# Mutating a minibinder against cingulin

The target was cingulin, from Streptococcus.

Target sequence: MVTVLDQNENKINSLKLNLEKLEDNYHRENMEIEDKLYSLEDKKNELETYLQEVYEETSHFLRQNDSDGSTFMSLNRIIESYQMELIDEYENYKQTIIVQEENSRTQFLKDRVKLENDISSLEGRKYY

Starting minibinder: MDKKDIEKLKEKFEELAEAGALSEEEVKKYSDELDQAKDPFEVTKVGLKVKEIASKNPEPKVHQLMLEILELFIDIVMKDIFK

Modelled complex:
């Protein structure tokens, strides 16, 4: 025979399981965000290396073949423009990831408070 | 990779040939290598081969074409890395 006290205990246990799942999901989301930040840093470093290699190889060619230096000056402007674009793209993507982290934390704290309050409310009834 | 960007690179290889910096055989070879490239860095490797061949040509038109090719390679890599 299931009593009102047994039904409340089952509900409390179910809410405690949900709290554990909420905390596990939040931890997993944080690990995914950290992985995104790592991947973004790797992409930035890869592209910085690429731009430097392209600059060095093209500069070497132009020293041998650019008699008035005008093409070399154009190369400098091109590479500098792309370096600035790289920084802008990196900062934009990084900011998107930071917003994702803030939203995840805010939602988690809200959901945790709700579950803790529901558990506390049911546990308080248990002693009356 | 954007197919339009690959086609622009092939057009630049043909312009190099019109300027005398590549043979028609070399244009075909490197255009086929562009079609087989699976990522932007493989595209860049093809461009480096073409740059080395064309670098022996002192014509200012060839130098300008090499810069235009450089811009296209960087655009392709930037688009792929920061989708």
């Amino acid at each position: 025979m299931v009593t009102v006290l047994d039904q409340n205990e089952n509900k409390i246990n179910s809410l405690k399981l949900n709290l554990e799942k909420l905390e596990d999901n939040y931890h997993r989301e944080n690990m995914e965000i950290e992985d995104k930040l790592y991947s973004l840093e790797d992409k930035k470093n890869e592209l910085e290396t690429y731009l430097q290699e392209v600059y060095e190889e093209t500069s070497h060619f132009l020293r041998q073949n650019d008699s008035d230096g005008s093409t070399f000056m154009s190369l400098n402007r091109i590479i500098e423009s792309y370096q600035m674009e790289l920084i802008d793209e990196y900062e934009n993507y990084k900011q998107t990831i930071i917003v994702q982290e803030e939203n995840s934390r805010t939602q988690f704290l809200k959901d945790r408070v709700k579950l803790e309050n529901d558990i506390s409310s049911l546990e308080g009834r248990k002693y009356y | 990779m954007d197919k339009k960007d690959i086609e622009k690179l092939k057009e630049k290889f043909e312009e190099l040939a019109e300027a005398g910096a590549l043979s028609e055989e070399e244009v075909k070879k490197y255009s086929d290598e562009l079609d087989q490239a699976k990522d932007p860095f493989e595209v860049t490797k093809v461009g480096l081969k073409v740059k080395e061949i064309a670098s022996k040509n002192p014509e200012p038109k060839v130098h300008q074409l090499m810069l235009e090719i450089l811009e296209l390679f960087i655009d392709i890599v930037m688009k792929d890395i920061f989708k």

Every structure and binding outcome described here came from computer prediction, and none was measured.

## Step 1: Ile81Leu

Ile81Leu, near the end of the binder's fourth helix, scored below the starting design. The isoleucine had rested against the target's Lys43 and Leu47, but with leucine the binder could not be placed reliably. The two side chains are the same size and branch at different carbons, so shape probably mattered here. The starting sequence remained the working design.

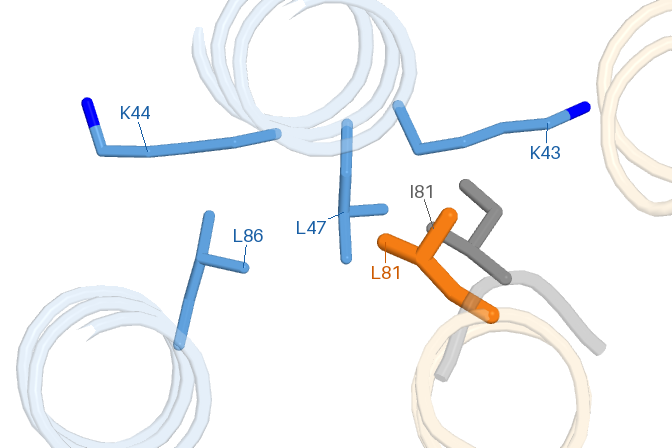
Ile81Leu near target Lys43, Leu47 and Leu86, with the old side chain in gray, the new one in orange and target residues in blue. Here and below, any dashes link polar atoms that lie close in one sampled model; only those that persist from model to model count as bonds in the text.

## Step 2: Asp75Asn

With Asp75Asn, also in helix 4, predicted affinity fell. The aspartate had only grazed the target's Tyr82, and the asparagine variant had no dependable binding position. The swap removed a negative charge while keeping nearly the same shape, so the charge may have been useful, although so faint a contact explained little. Asp75 stayed.

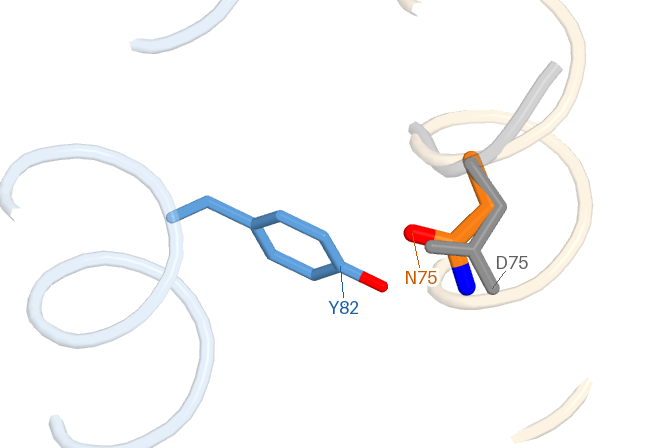
Asp75Asn beside target Tyr82, with the variant overlaid on the earlier design's pose.

## Step 3: Ile74Val

Computed binding went down with Ile74Val. From the middle of helix 4, the isoleucine had reached the target's Leu51 and Tyr82, whereas valine left the modelled complex uncertain. Valine is one carbon smaller and may have underfilled the hydrophobic space between those residues. The mutation was dropped.

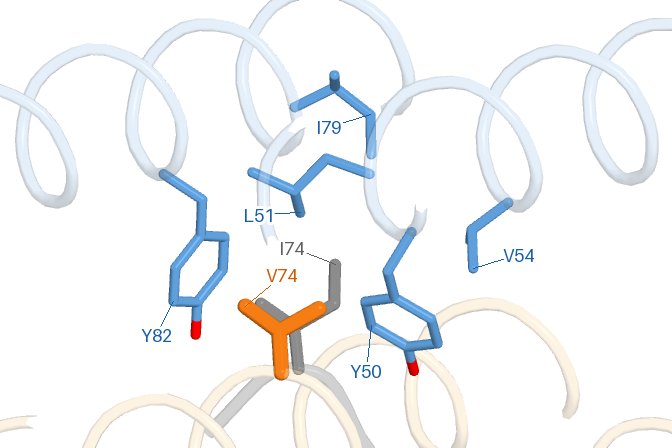
Ile74Val among target Tyr50, Leu51, Val54, Ile79 and Tyr82.

## Step 4: Ile81Val

Ile81Val scored above the working design. Valine lay against the same target residues as isoleucine had, Lys43 and Leu47, so no new partner accounted for the gain. Both side chains branch right next to the backbone, while the leucine of step 1 branches farther out. The site seemed to prefer nonpolar bulk held close to the helix. Val81 was carried forward.

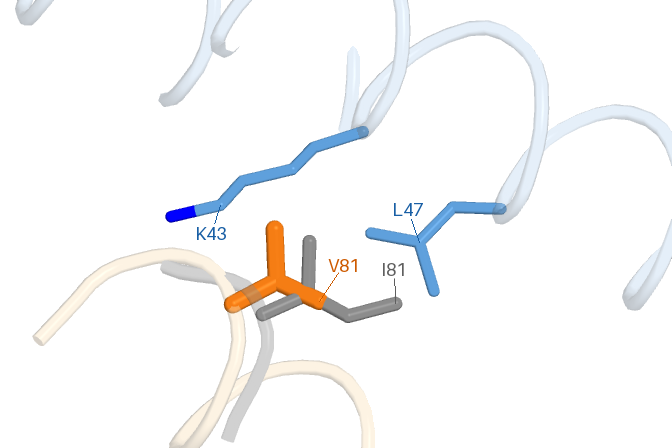
Ile81Val next to target Lys43 and Leu47.

## Step 5: Leu48Ala

Predicted affinity rose with Leu48Ala, in the binder's third helix. Leucine had only brushed the target's Glu57, and alanine made no consistent contact at all. Elsewhere, binder Ile74 lost touch with target Tyr50. These changes did not explain the improvement, though they suggested that the leucine had contributed little. Ala48 joined Val81 in the working design.

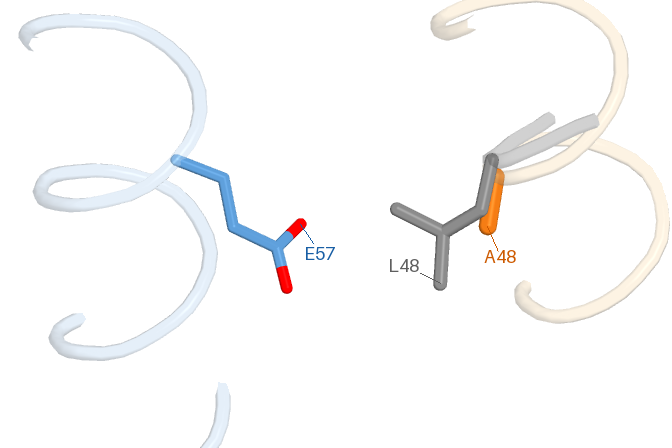
Leu48Ala near target Glu57.

## Step 6: Phe82Thr

Phe82Thr, at the end of helix 4, scored far below the working design. The phenylalanine had nestled among the target's Leu40, Leu47, Leu86, Glu89, Tyr90 and Tyr93, and its backbone had hydrogen-bonded to Tyr93. With threonine, no trustworthy arrangement of the complex emerged. A short, polar side chain was probably unable to cover this largely hydrophobic patch, and Phe82 was retained.

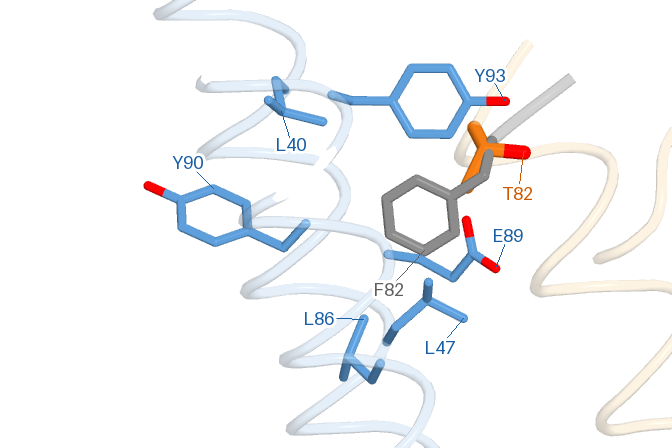
Phe82Thr overlaid on the earlier design's pose, amid target Leu40, Leu47, Leu86, Glu89, Tyr90 and Tyr93.

## Step 7: Lys51Gln

With Lys51Gln, in helix 3, computed binding went up. The lysine had formed a salt bridge with the target's Glu57 and a hydrogen bond with Thr58. Glutamine gave up both and settled against target Phe61. Meanwhile, binder Thr44 gained a hydrogen bond to target Tyr50, binder Ile74 regained contact with that ring, and binder Phe73 met target Val54, although binder Val77 parted from target Leu47.

Charged groups pay a price for leaving water, so a salt bridge can be worth less than it looks. The neutral side chain may have allowed a better overall fit. Gln51 entered the working design.

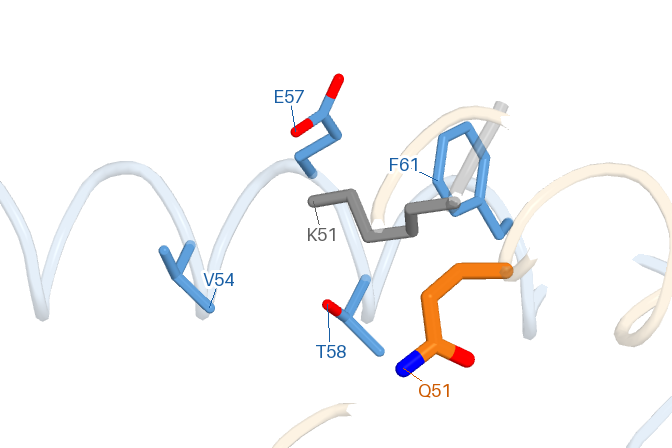
Lys51Gln with target Val54, Glu57, Thr58 and Phe61.

## Step 8: His63Ser

His63Ser, early in helix 4, left predicted affinity about the same. Histidine had leaned on the target's Thr71 and hydrogen-bonded to it, while serine made only glancing contact with Leu62, Asn65 and Thr71. A backbone hydrogen bond appeared between binder Asn57 and target Asn65, possibly offsetting the loss. The working design kept His63.

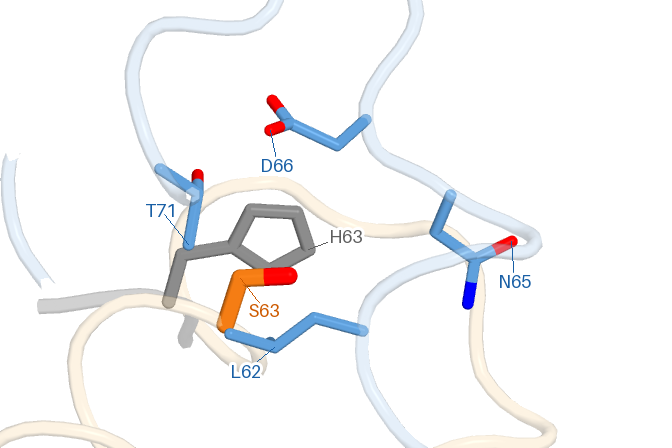
His63Ser near target Leu62, Asn65, Asp66 and Thr71.

## Step 9: Thr44Ser

Thr44Ser, in helix 3, scored level with the working design. Like threonine, serine lay against the target's Tyr50 and hydrogen-bonded to it. The hydroxyl they share was enough to preserve the interaction, and threonine's extra methyl group appeared dispensable. With nothing gained, Thr44 stayed.

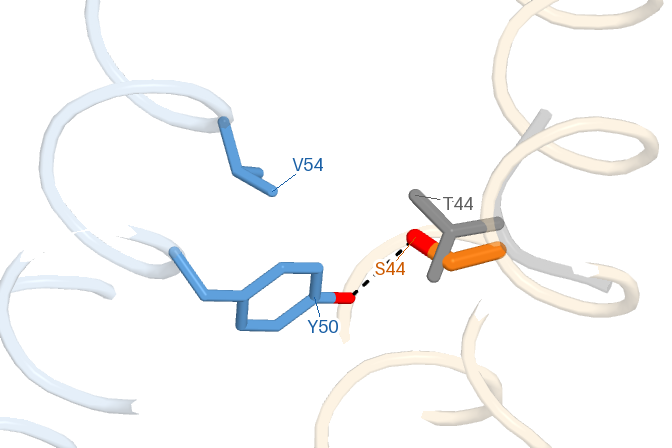
Thr44Ser beside target Tyr50 and Val54.

## Step 10: Phe73Gln

Computed binding hardly moved with Phe73Gln, in helix 4. The ring had contacted the target's Val54, whereas glutamine only skimmed Tyr50. Binder Leu70 and Ile74 were also placed to cover Val54, which may be why losing a large hydrophobic side chain cost so little. The mutation was not adopted.

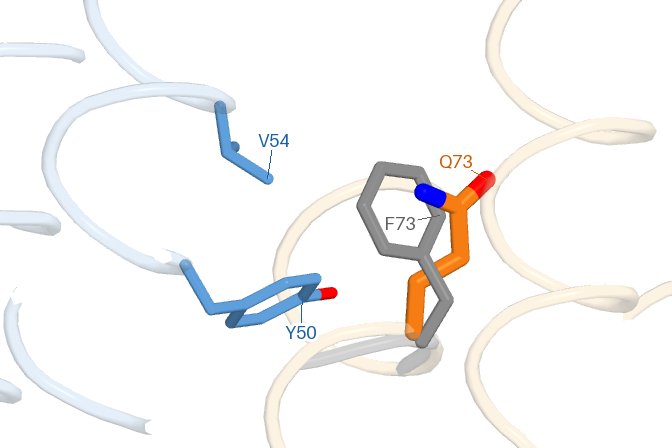
Phe73Gln near target Tyr50 and Val54.

## Step 11: Phe82Leu

Phe82Leu made no clear difference to predicted affinity. Leucine kept the contacts with the target's Leu47, Leu86 and Glu89, along with the backbone hydrogen bond to Tyr93, but no longer reached Leu40, Lys43 or Tyr90. Set beside the threonine result, this suggested that the position needed a reasonably large hydrophobic group, which did not have to be aromatic. Phe82 remained.

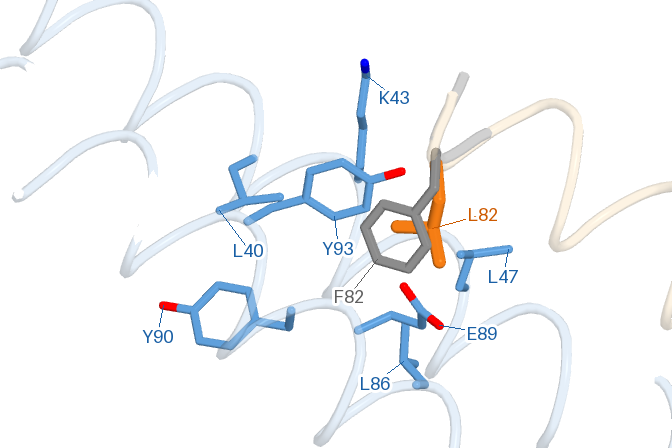
Phe82Leu among target Leu40, Lys43, Leu47, Leu86, Glu89, Tyr90 and Tyr93.

## Step 12: Glu71Gln

With Glu71Gln, in helix 4, the design scored about as before. Both side chains rested against the target's Ile78, and the hydrogen bond to target Tyr82 survived. That bond involved the backbone, and the nonpolar stems of glutamate and glutamine are alike, so neither contact seemed to need the charge. Glu71 was left in place.

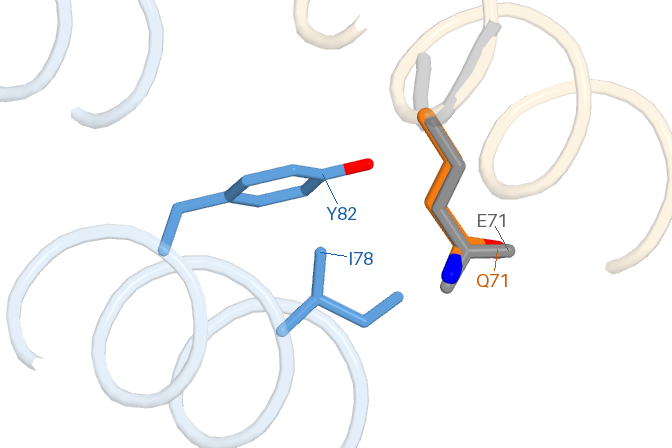
Glu71Gln alongside target Ile78 and Tyr82.

## Step 13: Leu67His

Predicted affinity fell sharply with Leu67His. The leucine, in helix 4, had fitted against the target's Thr71, Leu75 and Ile78, but with histidine the binder's position became uncertain. A flat, polar ring was probably a poor match for this mostly aliphatic surface, which offered its nitrogens few hydrogen-bonding partners. The working design kept Leu67.

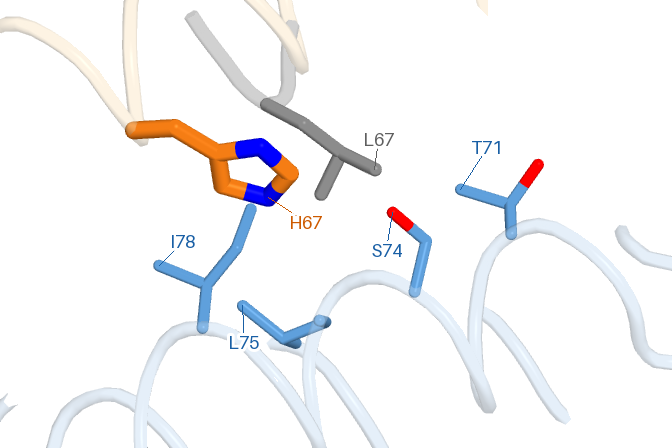
Leu67His with target Thr71, Ser74, Leu75 and Ile78.

## Step 14: Ala48Tyr

Ala48Tyr left computed binding essentially unchanged. In the working design, alanine now lay just within reach of the target's Glu57 and Phe61. Tyrosine pressed against both and against Val54, and binder Leu70 picked up a contact with target Thr58, yet the added contact brought no clear benefit. Since so large a residue was tolerated, the gain in step 5 was unlikely to have been simple relief of crowding. Ala48 stayed.

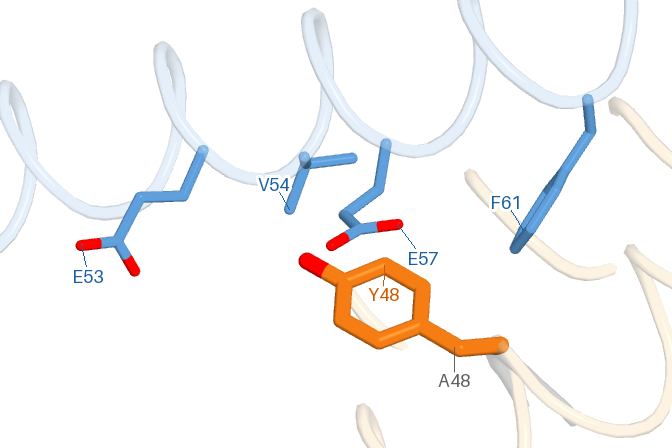
Ala48Tyr near target Glu53, Val54, Glu57 and Phe61.

## Step 15: Leu16Ala

Leu16Ala, in the binder's first helix, sent computed binding steeply down. Neither leucine nor alanine had any lasting contact with the target, but the interface shifted. Binder Phe41 lost its contact with target Tyr50, binder Thr44 lost its hydrogen bond to the same residue, and binder Gln51 left target Phe61. New contacts, from binder His63 to target Leu62 and Asn65 and from binder Val77 to target Leu47, did not compensate.

All the losses were in helix 3, so Leu16 may have supported the fold that held this helix against the target. The leucine was retained.

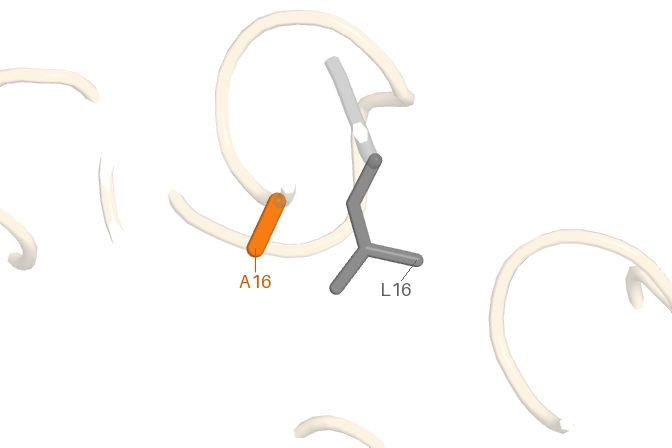
Leu16Ala, with no target residue close enough to be drawn.

## Step 16: Phe82Tyr

Phe82Tyr scored on a par with the working design. Tyrosine still met the target's Leu47, Leu86, Glu89 and Tyr93 and kept the backbone hydrogen bond to Tyr93, while contacts with Leu40, Lys43 and Tyr90 dropped away. Like leucine, it apparently covered enough of the patch, and its hydroxyl added no new hydrogen bond. Phe82 was kept.

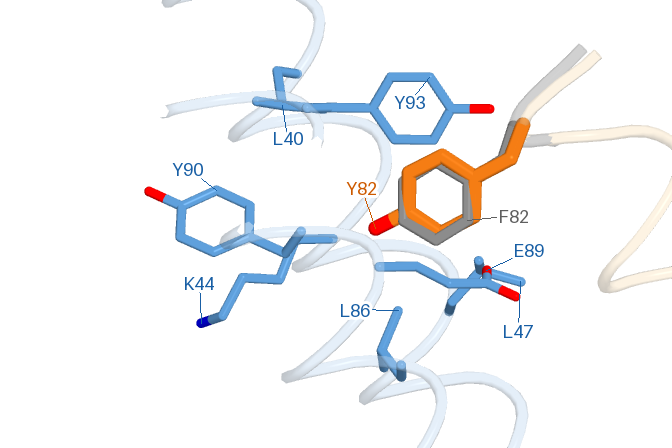
Phe82Tyr amid target Leu40, Leu47, Leu86, Glu89, Tyr90 and Tyr93.

## Step 17: Met78Phe

Predicted affinity held steady with Met78Phe, in helix 4. Methionine had lain against the target's Leu47, Glu85 and Leu86, and phenylalanine extended that reach to Leu51 and Tyr82. The site had room for a ring, but flexible methionine may already have filled it adequately. The mutation was not carried forward.

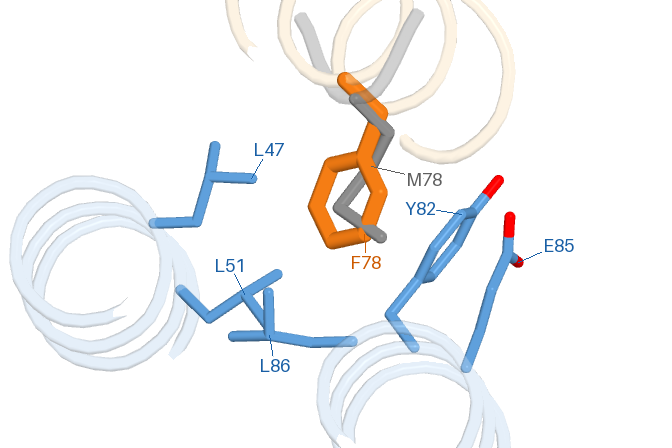
Met78Phe among target Leu47, Leu51, Tyr82, Glu85 and Leu86.

## Step 18: His63Met

With His63Met, the design scored far below the working design. Methionine gave up histidine's contact and hydrogen bond with the target's Thr71 and lay against Phe61 and Asn65. Binder Pro58 gained contact with target Asn65, and binder Val77 with target Leu47. As in step 15, however, helix 3 lost the Phe41 contact and Thr44 hydrogen bond to target Tyr50, as well as the Gln51 contact with target Phe61.

Serine had also given up the Thr71 bond, without harm, so that loss alone was an unlikely cause. More plausibly, the long nonpolar side chain drew the binder into a poorer position. His63 stayed.

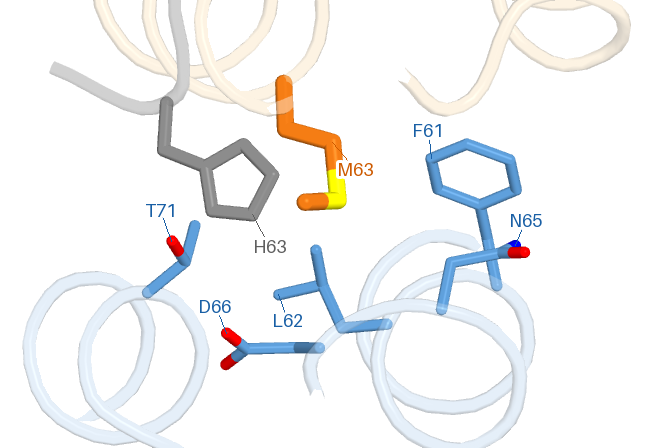
His63Met near target Phe61, Leu62, Asn65, Asp66 and Thr71.

## Step 19: Lys83Arg

Lys83Arg, at the binder's C-terminus, produced no real change in computed binding. Lysine had lightly brushed the target's Lys43, and arginine just as lightly brushed Tyr93. Both are long and positively charged, and neither engaged the target firmly from this position beyond the helix. Lys83 remained.

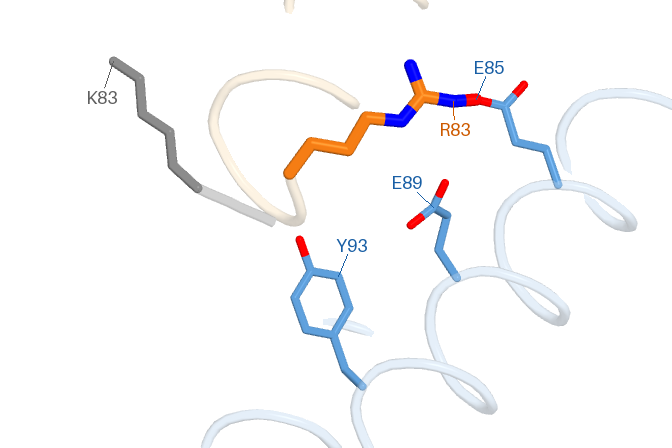
Lys83Arg near target Glu85, Glu89 and Tyr93.

## The final design

The best design carried Leu48Ala, Lys51Gln and Ile81Val. It scored far above the starting design, and its interface was predicted with confidence.

Final minibinder: MDKKDIEKLKEKFEELAEAGALSEEEVKKYSDELDQAKDPFEVTKVGAKVQEIASKNPEPKVHQLMLEILELFIDIVMKDVFK

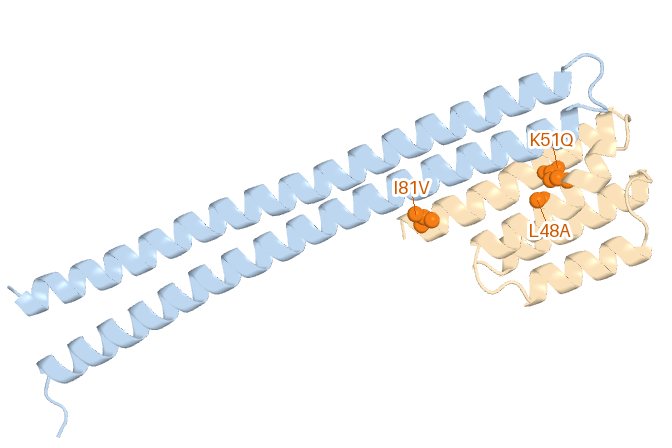
The final complex, with the target in pale blue, the binder in pale orange and the side chains that differ from the start as orange spheres.

## What this target wants from a binder

The predictions favor a hydrophobic stripe along the binder's fourth helix, with each side chain matched to its site. Position 67 suits an aliphatic residue such as leucine, facing target Leu75 and Ile78. Position 74 suits isoleucine, reaching target Tyr50, Leu51, Val54 and Tyr82. Position 78 accepts methionine or phenylalanine against target Leu47 and Leu86, while position 81 does best with compact valine beside target Lys43 and Leu47. Position 82 needs substantial nonpolar surface, from phenylalanine, leucine or tyrosine, for the patch around target Leu47, Leu86 and Tyr93.

On helix 3, the modelled interface favors Phe41 and a hydroxyl at position 44 against target Tyr50, and glutamine over lysine at 51, next to target Phe61. Alanine or tyrosine serves at 48. In helix 4, histidine or serine serves at 63, and Asp75, which hydrogen-bonded to target Tyr82 in the final model, is preferred to asparagine. Binder positions 71, 73 and 83 tolerated the substitutions tried.

The computed results argue most strongly against histidine at 67, threonine at 82, methionine at 63 and trimming Leu16, even though that residue lies away from the target. They also disfavor valine at 74 and leucine at 81 or 48. Extra contacts alone did not raise predicted affinity, and both modelled poses that loosened helix 3 from target Tyr50 and Phe61 came with large falls.